# Mutational analysis of an antibody Fv against a DUF4864 protein

The starting design was an antibody Fv modelled against a DUF4864 domain-containing protein from Rhodospirillales.

Target sequence: MVGVIQKQLDAFQGDRAAEAFGYASPGIQQMFGTPDNFLAMVRQGYAPVYRPRSVDFRELVTREGRIVQKVLFVGPDGVPVIAEYFMQRQPDGSWRIDGCRLDRSGDESA

Starting design: VH: DVQLQESGPGLVKPSQSLSLTCSVTGYESEDGIILSWIRQFPGNKLEWMGYILSFGFTGFNPSLKSRFSITRDTSKNQFFLKLNSVTTEDTATYYCTRSDFIFFYFSFWGQGTSVTVSS VL: DIQLTQTTSSLSASLGDRVTISCRASQDITYRLNWYQQKPDGTVKLLIYYASNLGSGVPSRFTASGSGRDYSLAISNLEQEDIATYFCQQYYGGRFTFGGGTKLEIK

Predicted complex (target, then binder):
């Protein structure tokens, strides 16, 4: 899980759209269609993921039947946010990112 | 306690544009929220039309291509459907929905608005 | 696109019965399947998400299961309010599709 997420984060750092897109699940890929469109979405709505100041991998949990990797980000504005990465196991046994939810209503100070 | 309400004309002539409004009340945090249009044809077939994310990013069912657009007015908690060049095949009940980005389940549905495309 | 087939379009049962509604996908969708109830007045309610999770406020007499291509919804202790059409919906492919629906009637 951590390895896949870290590789995608590294790809965002270099604006390597095709590589970052490759770590997304088939459903996410079809939803956004192309690597460039996916990267545009991440740039527009996921600043802490696109350009983090810090990344801290937290606990791995099960949420509503799904495997979730929690990650603490500090984004460009210096505000901490918890991200929930919903992971999908592929038929070949590899893992892909099937969604990412930012807790924008929550405060990391607790 | 989230509620959605569709409004707009019930009758549209072929080749014109269909415009519908979805008003959202009881709106909570926008994080992880997707707003969508779904239509139900005569005979019960449901078709997802497209979505708009909380920050304005949109995606569409390819079968609708350039005919369809979704926009929003966050100051009024409204989002809008526009479907150009309608034909009788666009006759349907149109629902606006709120979905969870992660599970893509449509947790809140409007009442639906019936639209007939006829001369 | 991924097709969802609900082979039973209409189903009759008695109050208190247990009924099962099936949904078959054209490919493995790995639990990415939801169930909805559409009342006769057209209102739609989420029943089940991610193959087996109960939606908010849904009675526990609704249960669901499945894997791969084959999924089912079960309603135990059937009540008058359960008269509705039931739809499955997949989101594995990102172009969300619905089953044709199964209409439940009380005889």

Binder residues are marked HC (heavy chain) or LC (light chain), and unmarked residues belong to the target. Numbering is sequential along each chain. All structures and binding effects described here were computed rather than measured.

CDR-H2 lay against the target's helices around M31, F32 and M41. CDR-H3 reached from M31 to strand residues including R66 and F86. The light chain met the E64–G65 loop, strand residues Q88 and D98, and helical G27 and Q30.

## 1. HC D31V + HC F104R

HC D31 in CDR-H1 formed a salt bridge with target R104, and HC F104 in CDR-H3 touched M31. In short, this variant was predicted to bind better than the starting design, and both mutations were carried forward. HC V31 met G45 and Y46, while HC R104 kept M31 and added a salt bridge and backbone hydrogen bond to D98. These gains may have outweighed the losses, which included the salt bridge from HC D100 to R101.

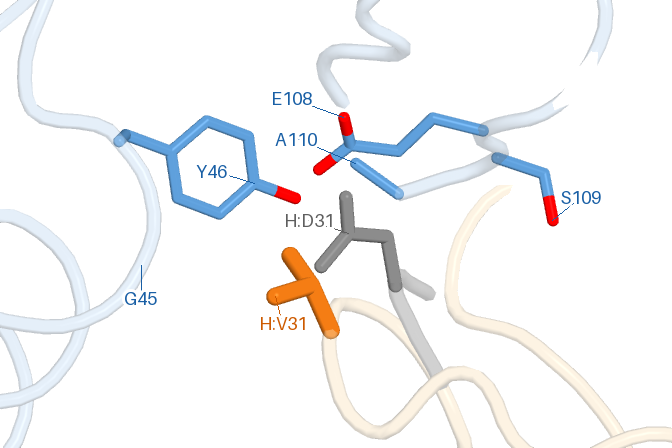
HC D31V near target G45 and Y46, with the old binder laid onto the new pose (old side chain gray, new orange, target residues blue). Only one of the repeated predictions is pictured each time, with dashes for its possible hydrogen bonds; the text goes by what most predictions agree on, which may be fewer bonds.

## 2. HC F103M + LC Y50T

HC F103 rested against E64, R66 and F86, and LC Y50 in CDR-L2 against G65 and R66. With these mutations applied, binding was expected to weaken relative to the best design so far. Methionine kept only E64 and threonine only R66, suggesting that smaller side chains covered this patch less well than aromatic rings.

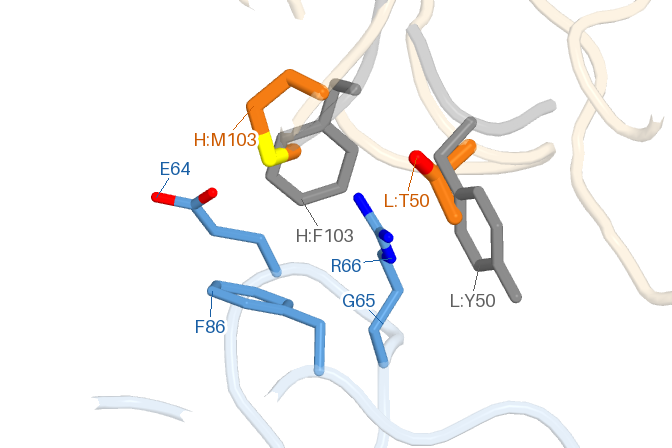
HC F103M + LC Y50T beside target E64, G65, R66 and F86.

## 3. HC Y51M + HC I102R

HC Y51 in CDR-H2 touched M31 and hydrogen-bonded to its backbone, while HC I102 contacted F86 and G99–R101. Under these mutations, the predicted interface became far weaker. No reliable pose emerged, so contacts could not explain the result. Losing the hydroxyl or placing positive charge near R66 and R101 may have contributed.

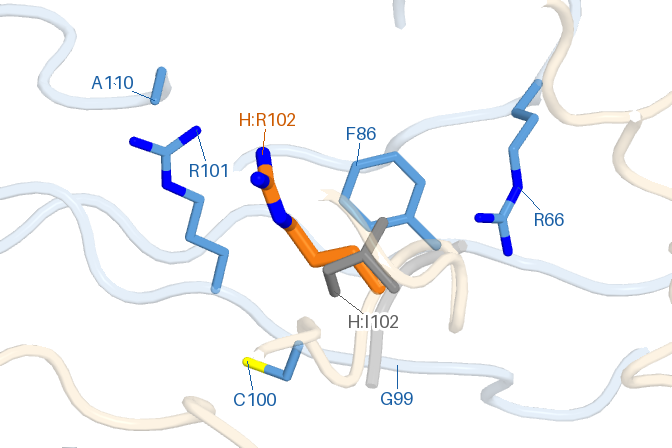
HC I102R with target R66, F86 and G99–R101.

## 4. LC Y49W + LC G94D

Framework residue LC Y49 hydrogen-bonded to E64, as did the backbone of LC G94 in CDR-L3 to Q30. Predicted binding was severely impaired. The binder could not be placed with confidence, leaving the cause uncertain, although either larger side chain might have crowded its site.

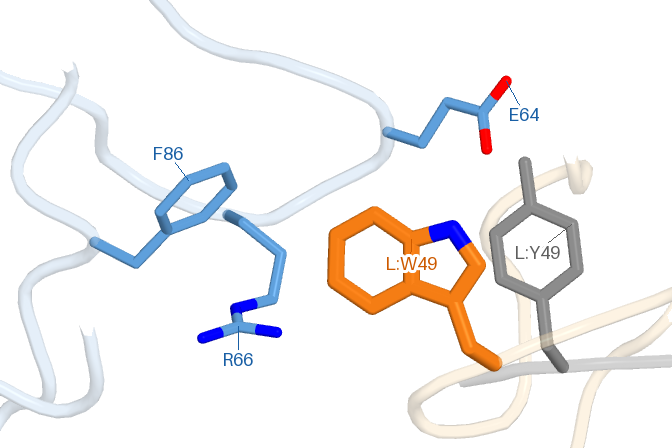
LC Y49W with target E64, R66 and F86.

## 5. HC Y27F + LC Y50F

HC Y27 in CDR-H1 had no persistent target contact, whereas LC Y50 lay against G65 and R66. Following these mutations, the modelled complex showed essentially unchanged binding, and neither was kept. LC F50 retained both contacts, suggesting that the hydroxyl was dispensable.

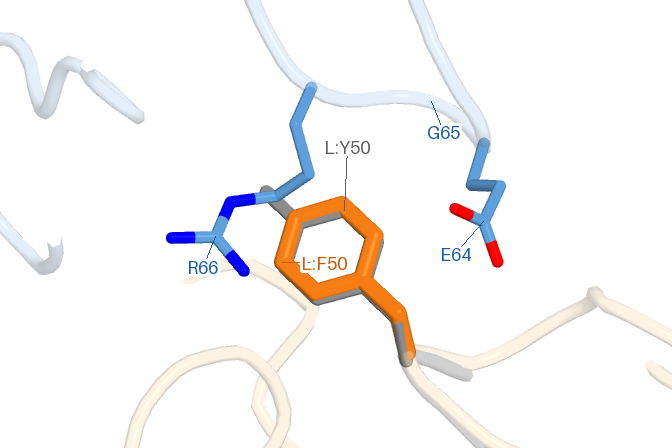
LC Y50F beside target E64, G65 and R66.

## 6. HC F55Y + LC N53T

HC F55 in CDR-H2 contacted M41 and Q44, and LC N53 in CDR-L2 hydrogen-bonded to the E64 backbone. The predicted result was worse binding. Tyrosine lost M41, and threonine only grazed E64 without the hydrogen bond. Either loss could have been responsible.

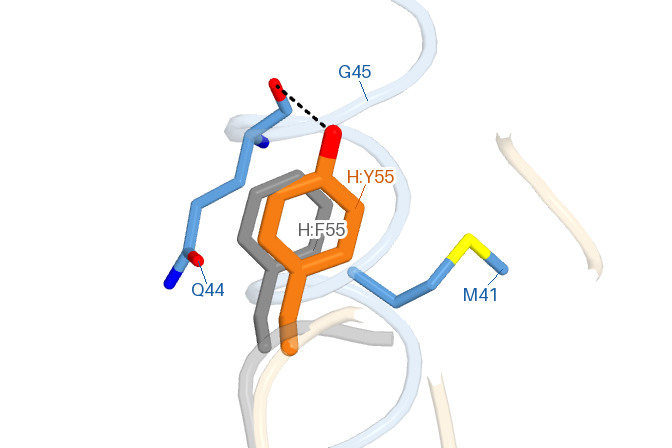
HC F55Y near target M41, Q44 and G45.

## 7. HC L53Y + HC R104T

HC L53 in CDR-H2 touched F32, while HC R104 touched M31 and paired with D98. With both mutations applied, binding was expected to weaken greatly. Tyrosine added M41, but threonine made no lasting contact, the pose shifted, and HC F101 left M31 and F32. Loss of the charge pair with D98 was a plausible cause, though it was not isolated.

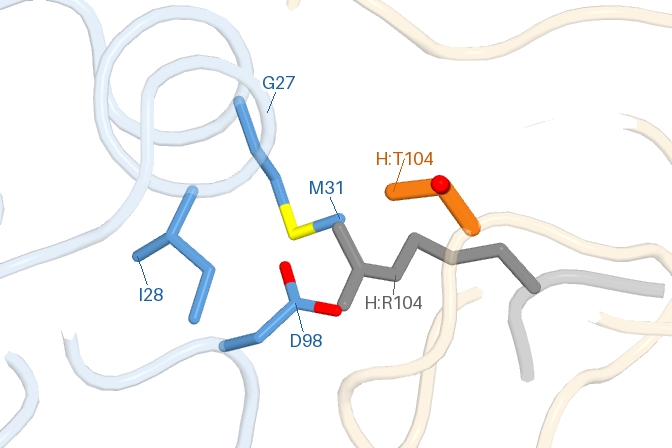
HC R104T with target G27, I28, M31 and D98.

## 8. HC V31E + LC Y50K

HC V31 sat against G45 and Y46, and LC Y50 against G65 and R66. Under these mutations, the computed interface became weaker. In a shifted pose, glutamate only brushed target L102 and R104, and lysine lay near the like-charged R66. Repulsion there may have contributed to CDR-H3 losing some strand contacts.

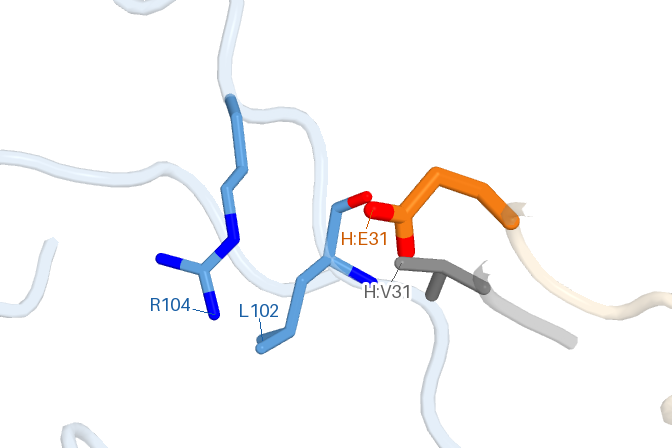
HC V31E near target L102 and R104, with the old binder laid onto the new pose.

## 9. HC F55I + HC I102V

HC F55 touched M41 and Q44, while HC I102 contacted F86 and G99–R101 and hydrogen-bonded through its backbone to R66. Predicted binding was preserved, and the variant was not adopted. HC I55 met N37 and M41, while HC V102 kept only F86. The contacts did not explain why this loss was tolerated.

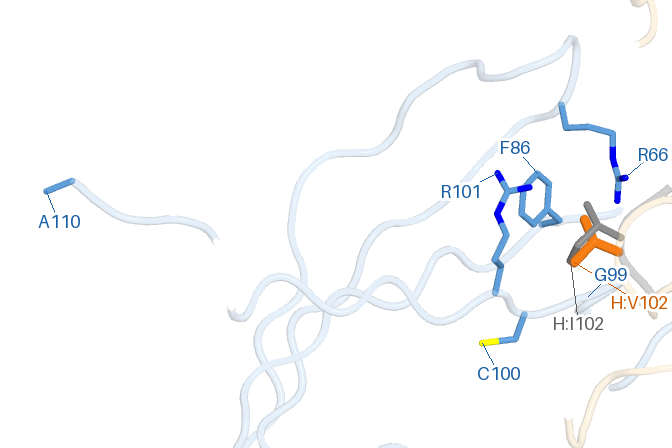
HC I102V with target R66, F86 and G99–R101.

## 10. HC F57L + LC R32N

HC F57 in CDR-H2 touched N37. LC R32 in CDR-L1 contacted Q88 and formed a salt bridge with D98, but lay near R66. Following these mutations, the modelled complex showed about the same binding, and neither was retained. Leucine gained F32, while asparagine scarcely reached Q88 and D98. Added packing and reduced repulsion may have offset the lost salt bridge.

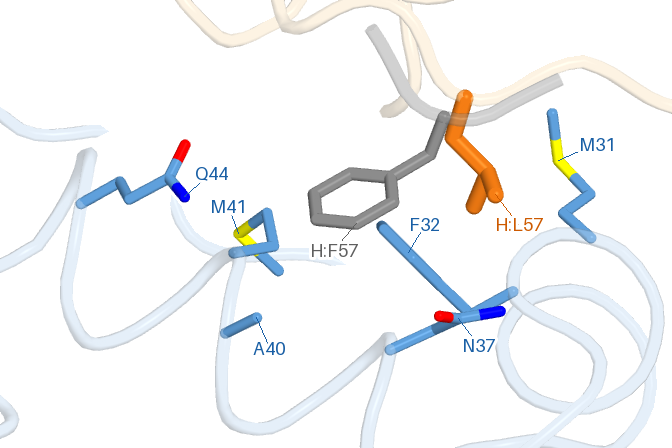
HC F57L near target F32, N37 and M41.

## 11. LC R32Y + LC G94L

LC R32 engaged Q88 and D98, and the LC G94 backbone hydrogen-bonded to Q30. In brief, the prediction was far worse binding. Tyrosine hydrogen-bonded to Q88 and D98, leucine touched Q30 without the backbone bond, and HC R104 lost its bond to the D98 backbone. Glycine permits unusual backbone angles, so its replacement may have strained CDR-L3.

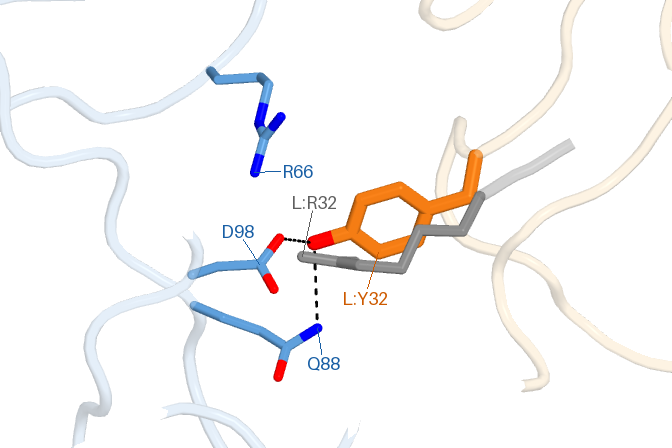
LC R32Y beside target R66, Q88 and D98.

## 12. HC I34N + LC Y92L

HC I34 in CDR-H1 contacted M31, and LC Y92 in CDR-L3 only skimmed G27 and Q88. With these mutations applied, binding was expected to remain about the same, and they were not kept. Asparagine left M31, and leucine stayed at the margin near G27. New CDR-H2 contacts with Q44 and Y46 may have compensated, even as HC V31 lost G45 and Y46.

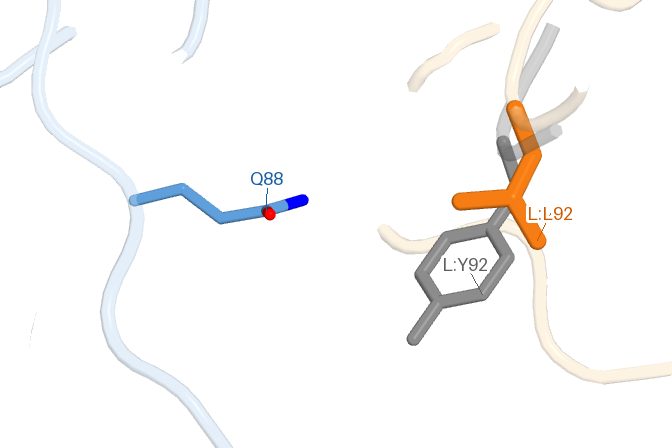
LC Y92L near target Q88.

## 13. HC F55L + LC F96G

HC F55 lay against M41 and Q44, and LC F96 in CDR-L3 against M31. Under these mutations, the predicted interface became weaker. Leucine kept both contacts and added A40, whereas glycine lost M31. Removing hydrophobic cover from that methionine was the likelier cause.

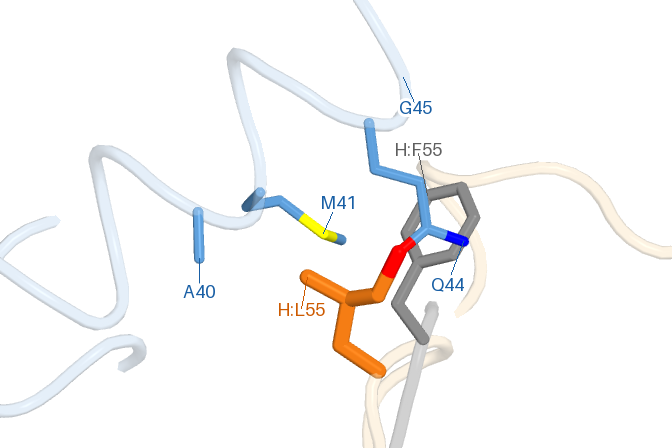
HC F55L near target A40, M41 and Q44.

## 14. HC F57I + LC R32Y

HC F57 touched N37, and LC R32 engaged Q88 and D98 close to R66. Predicted binding was improved, and this variant became the best design so far. Isoleucine added F32, and tyrosine hydrogen-bonded to R66, Q88 and D98. HC R104 also no longer lay near R66. Better hydrophobic fit and reduced repulsion may both have helped. The result also pointed to LC G94L as the likelier liability in variant 11.

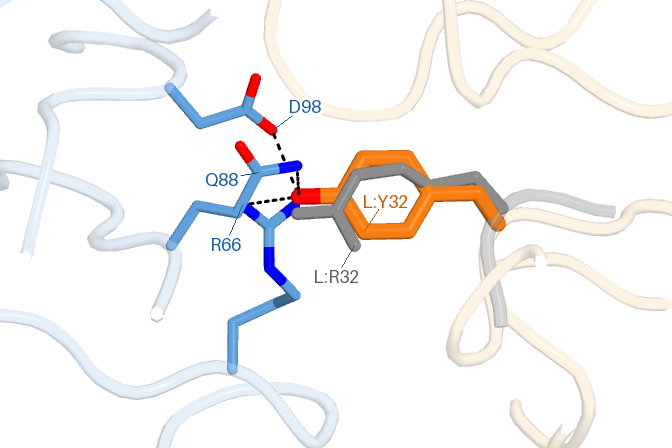
LC R32Y with target R66, Q88 and D98.

## 15. HC V31F + LC G94Q

HC V31 contacted G45 and Y46, and the LC G94 backbone bonded to Q30. Following these mutations, the modelled complex showed greatly impaired binding relative to variant 14. Phenylalanine added M41, and glutamine rested on Q30 with the hydrogen bond intact, so contacts did not explain the decline. A conformational need for glycine again seemed possible.

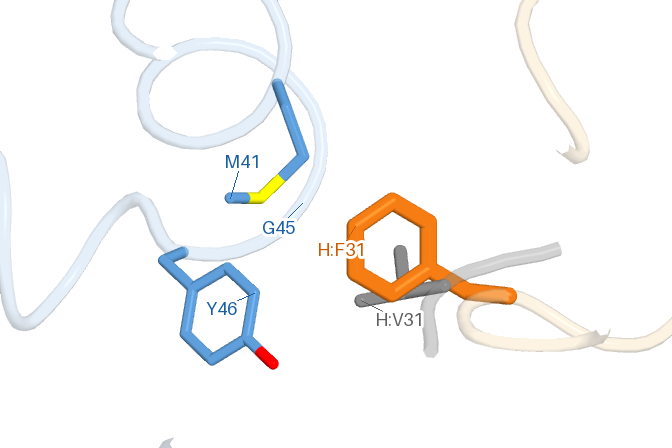
HC V31F near target M41, G45 and Y46.

## 16. HC V31S + LC R95S

HC V31 rested on G45 and Y46, and LC R95 in CDR-L3 on Q30. The computed outcome was worse binding. HC S31 made no stable contact, LC S95 hardly reached Q30, and LC F96 lost M31. One or both serines were probably too small to maintain the packing.

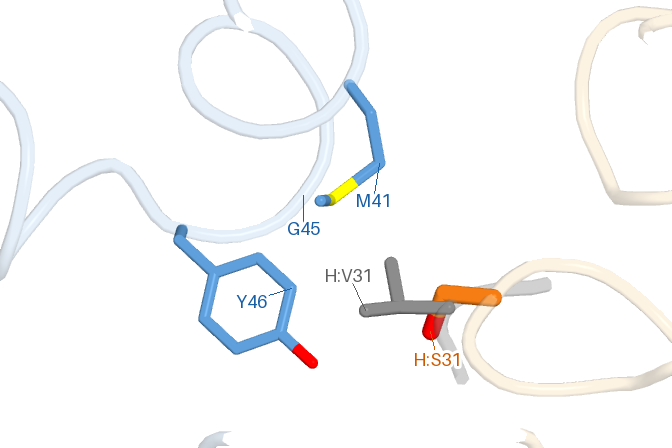
HC V31S near target M41, G45 and Y46.

## 17. HC L53W + LC G93S

HC L53 contacted M31 and F32, while LC G93 in CDR-L3 only grazed G27 and Q30. With both mutations applied, binding was expected to persist largely unchanged, and neither was adopted. Tryptophan exchanged M31 for M41, apparently an even trade of hydrophobic contacts, and serine remained peripheral.

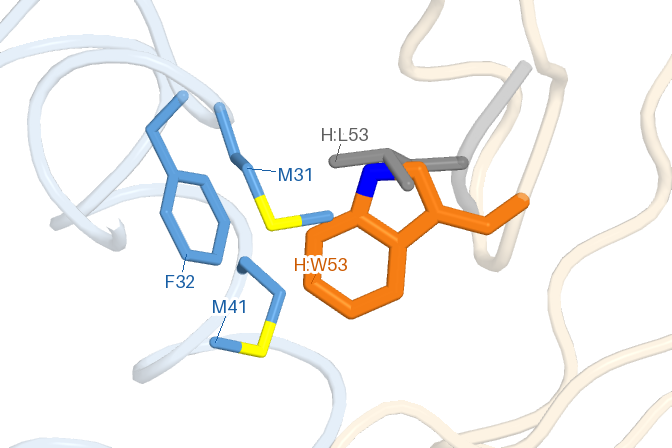
HC L53W beside target M31, F32 and M41.

## 18. HC F103L + LC Y32R

HC F103 lay against E64, R66 and F86, and LC Y32 hydrogen-bonded to R66, Q88 and D98. Under these mutations, the computed interface became weaker. Leucine merely brushed R66. Arginine restored the D98 salt bridge but lost the tyrosine's hydrogen bonds, and HC R104 again approached R66. Lost packing and renewed repulsion may both have contributed.

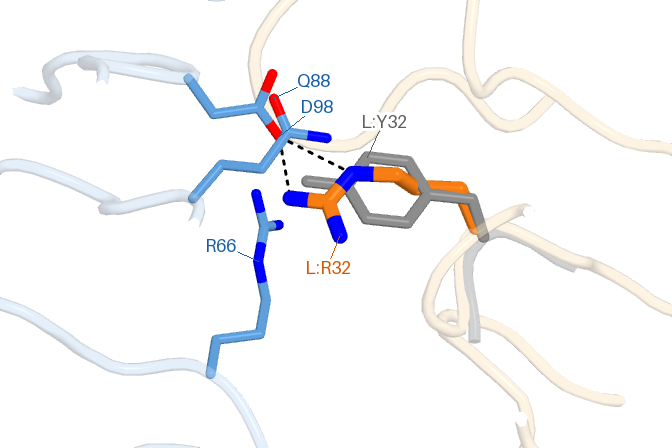
LC Y32R beside target R66, Q88 and D98.

## Final design

Variant 14 was the best overall, carrying HC D31V + HC F57I + HC F104R + LC R32Y. It was predicted to bind far better than the starting design, and its interface was modelled with confidence.

Final sequence: VH: DVQLQESGPGLVKPSQSLSLTCSVTGYESEVGIILSWIRQFPGNKLEWMGYILSFGITGFNPSLKSRFSITRDTSKNQFFLKLNSVTTEDTATYYCTRSDFIFRYFSFWGQGTSVTVSS VL: DIQLTQTTSSLSASLGDRVTISCRASQDITYYLNWYQQKPDGTVKLLIYYASNLGSGVPSRFTASGSGRDYSLAISNLEQEDIATYFCQQYYGGRFTFGGGTKLEIK

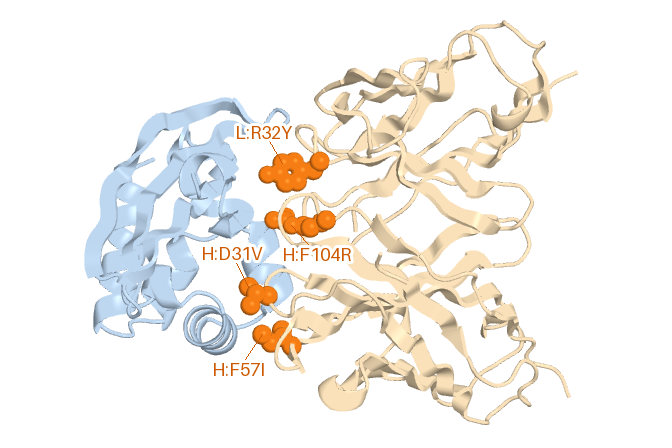
The whole final complex, with the target pale blue, the binder pale orange and side chains that differ from the start as orange spheres.

## What the predictions favored

Because mutations came in pairs, preferences at single positions remain inferences. On the helices, the predictions favored hydrophobic cover of M31, F32 and M41, supplied by HC Y51, HC L53, HC F55, HC I57, HC F101 and LC F96, with a small nonpolar HC V31 beside G45 and Y46. Some hydrophobic exchanges were tolerated at HC 53, HC 55 and HC 57.

On the strands, they favored arginine at HC 104 to pair with D98, a neutral, hydrogen-bonding tyrosine at LC 32, and isoleucine or valine at HC 102 against F86. Around E64–R66, they favored aromatic rings at HC 103 and LC 50, with hydrogen bonds from LC Y49 and LC N53.

The predictions argued against adding positive charge near R66 at LC 50 or HC 102, and against shortening HC R104, LC R95 or LC F96. They also favored keeping glycine at LC 94, since every variant that replaced it was predicted to bind far worse.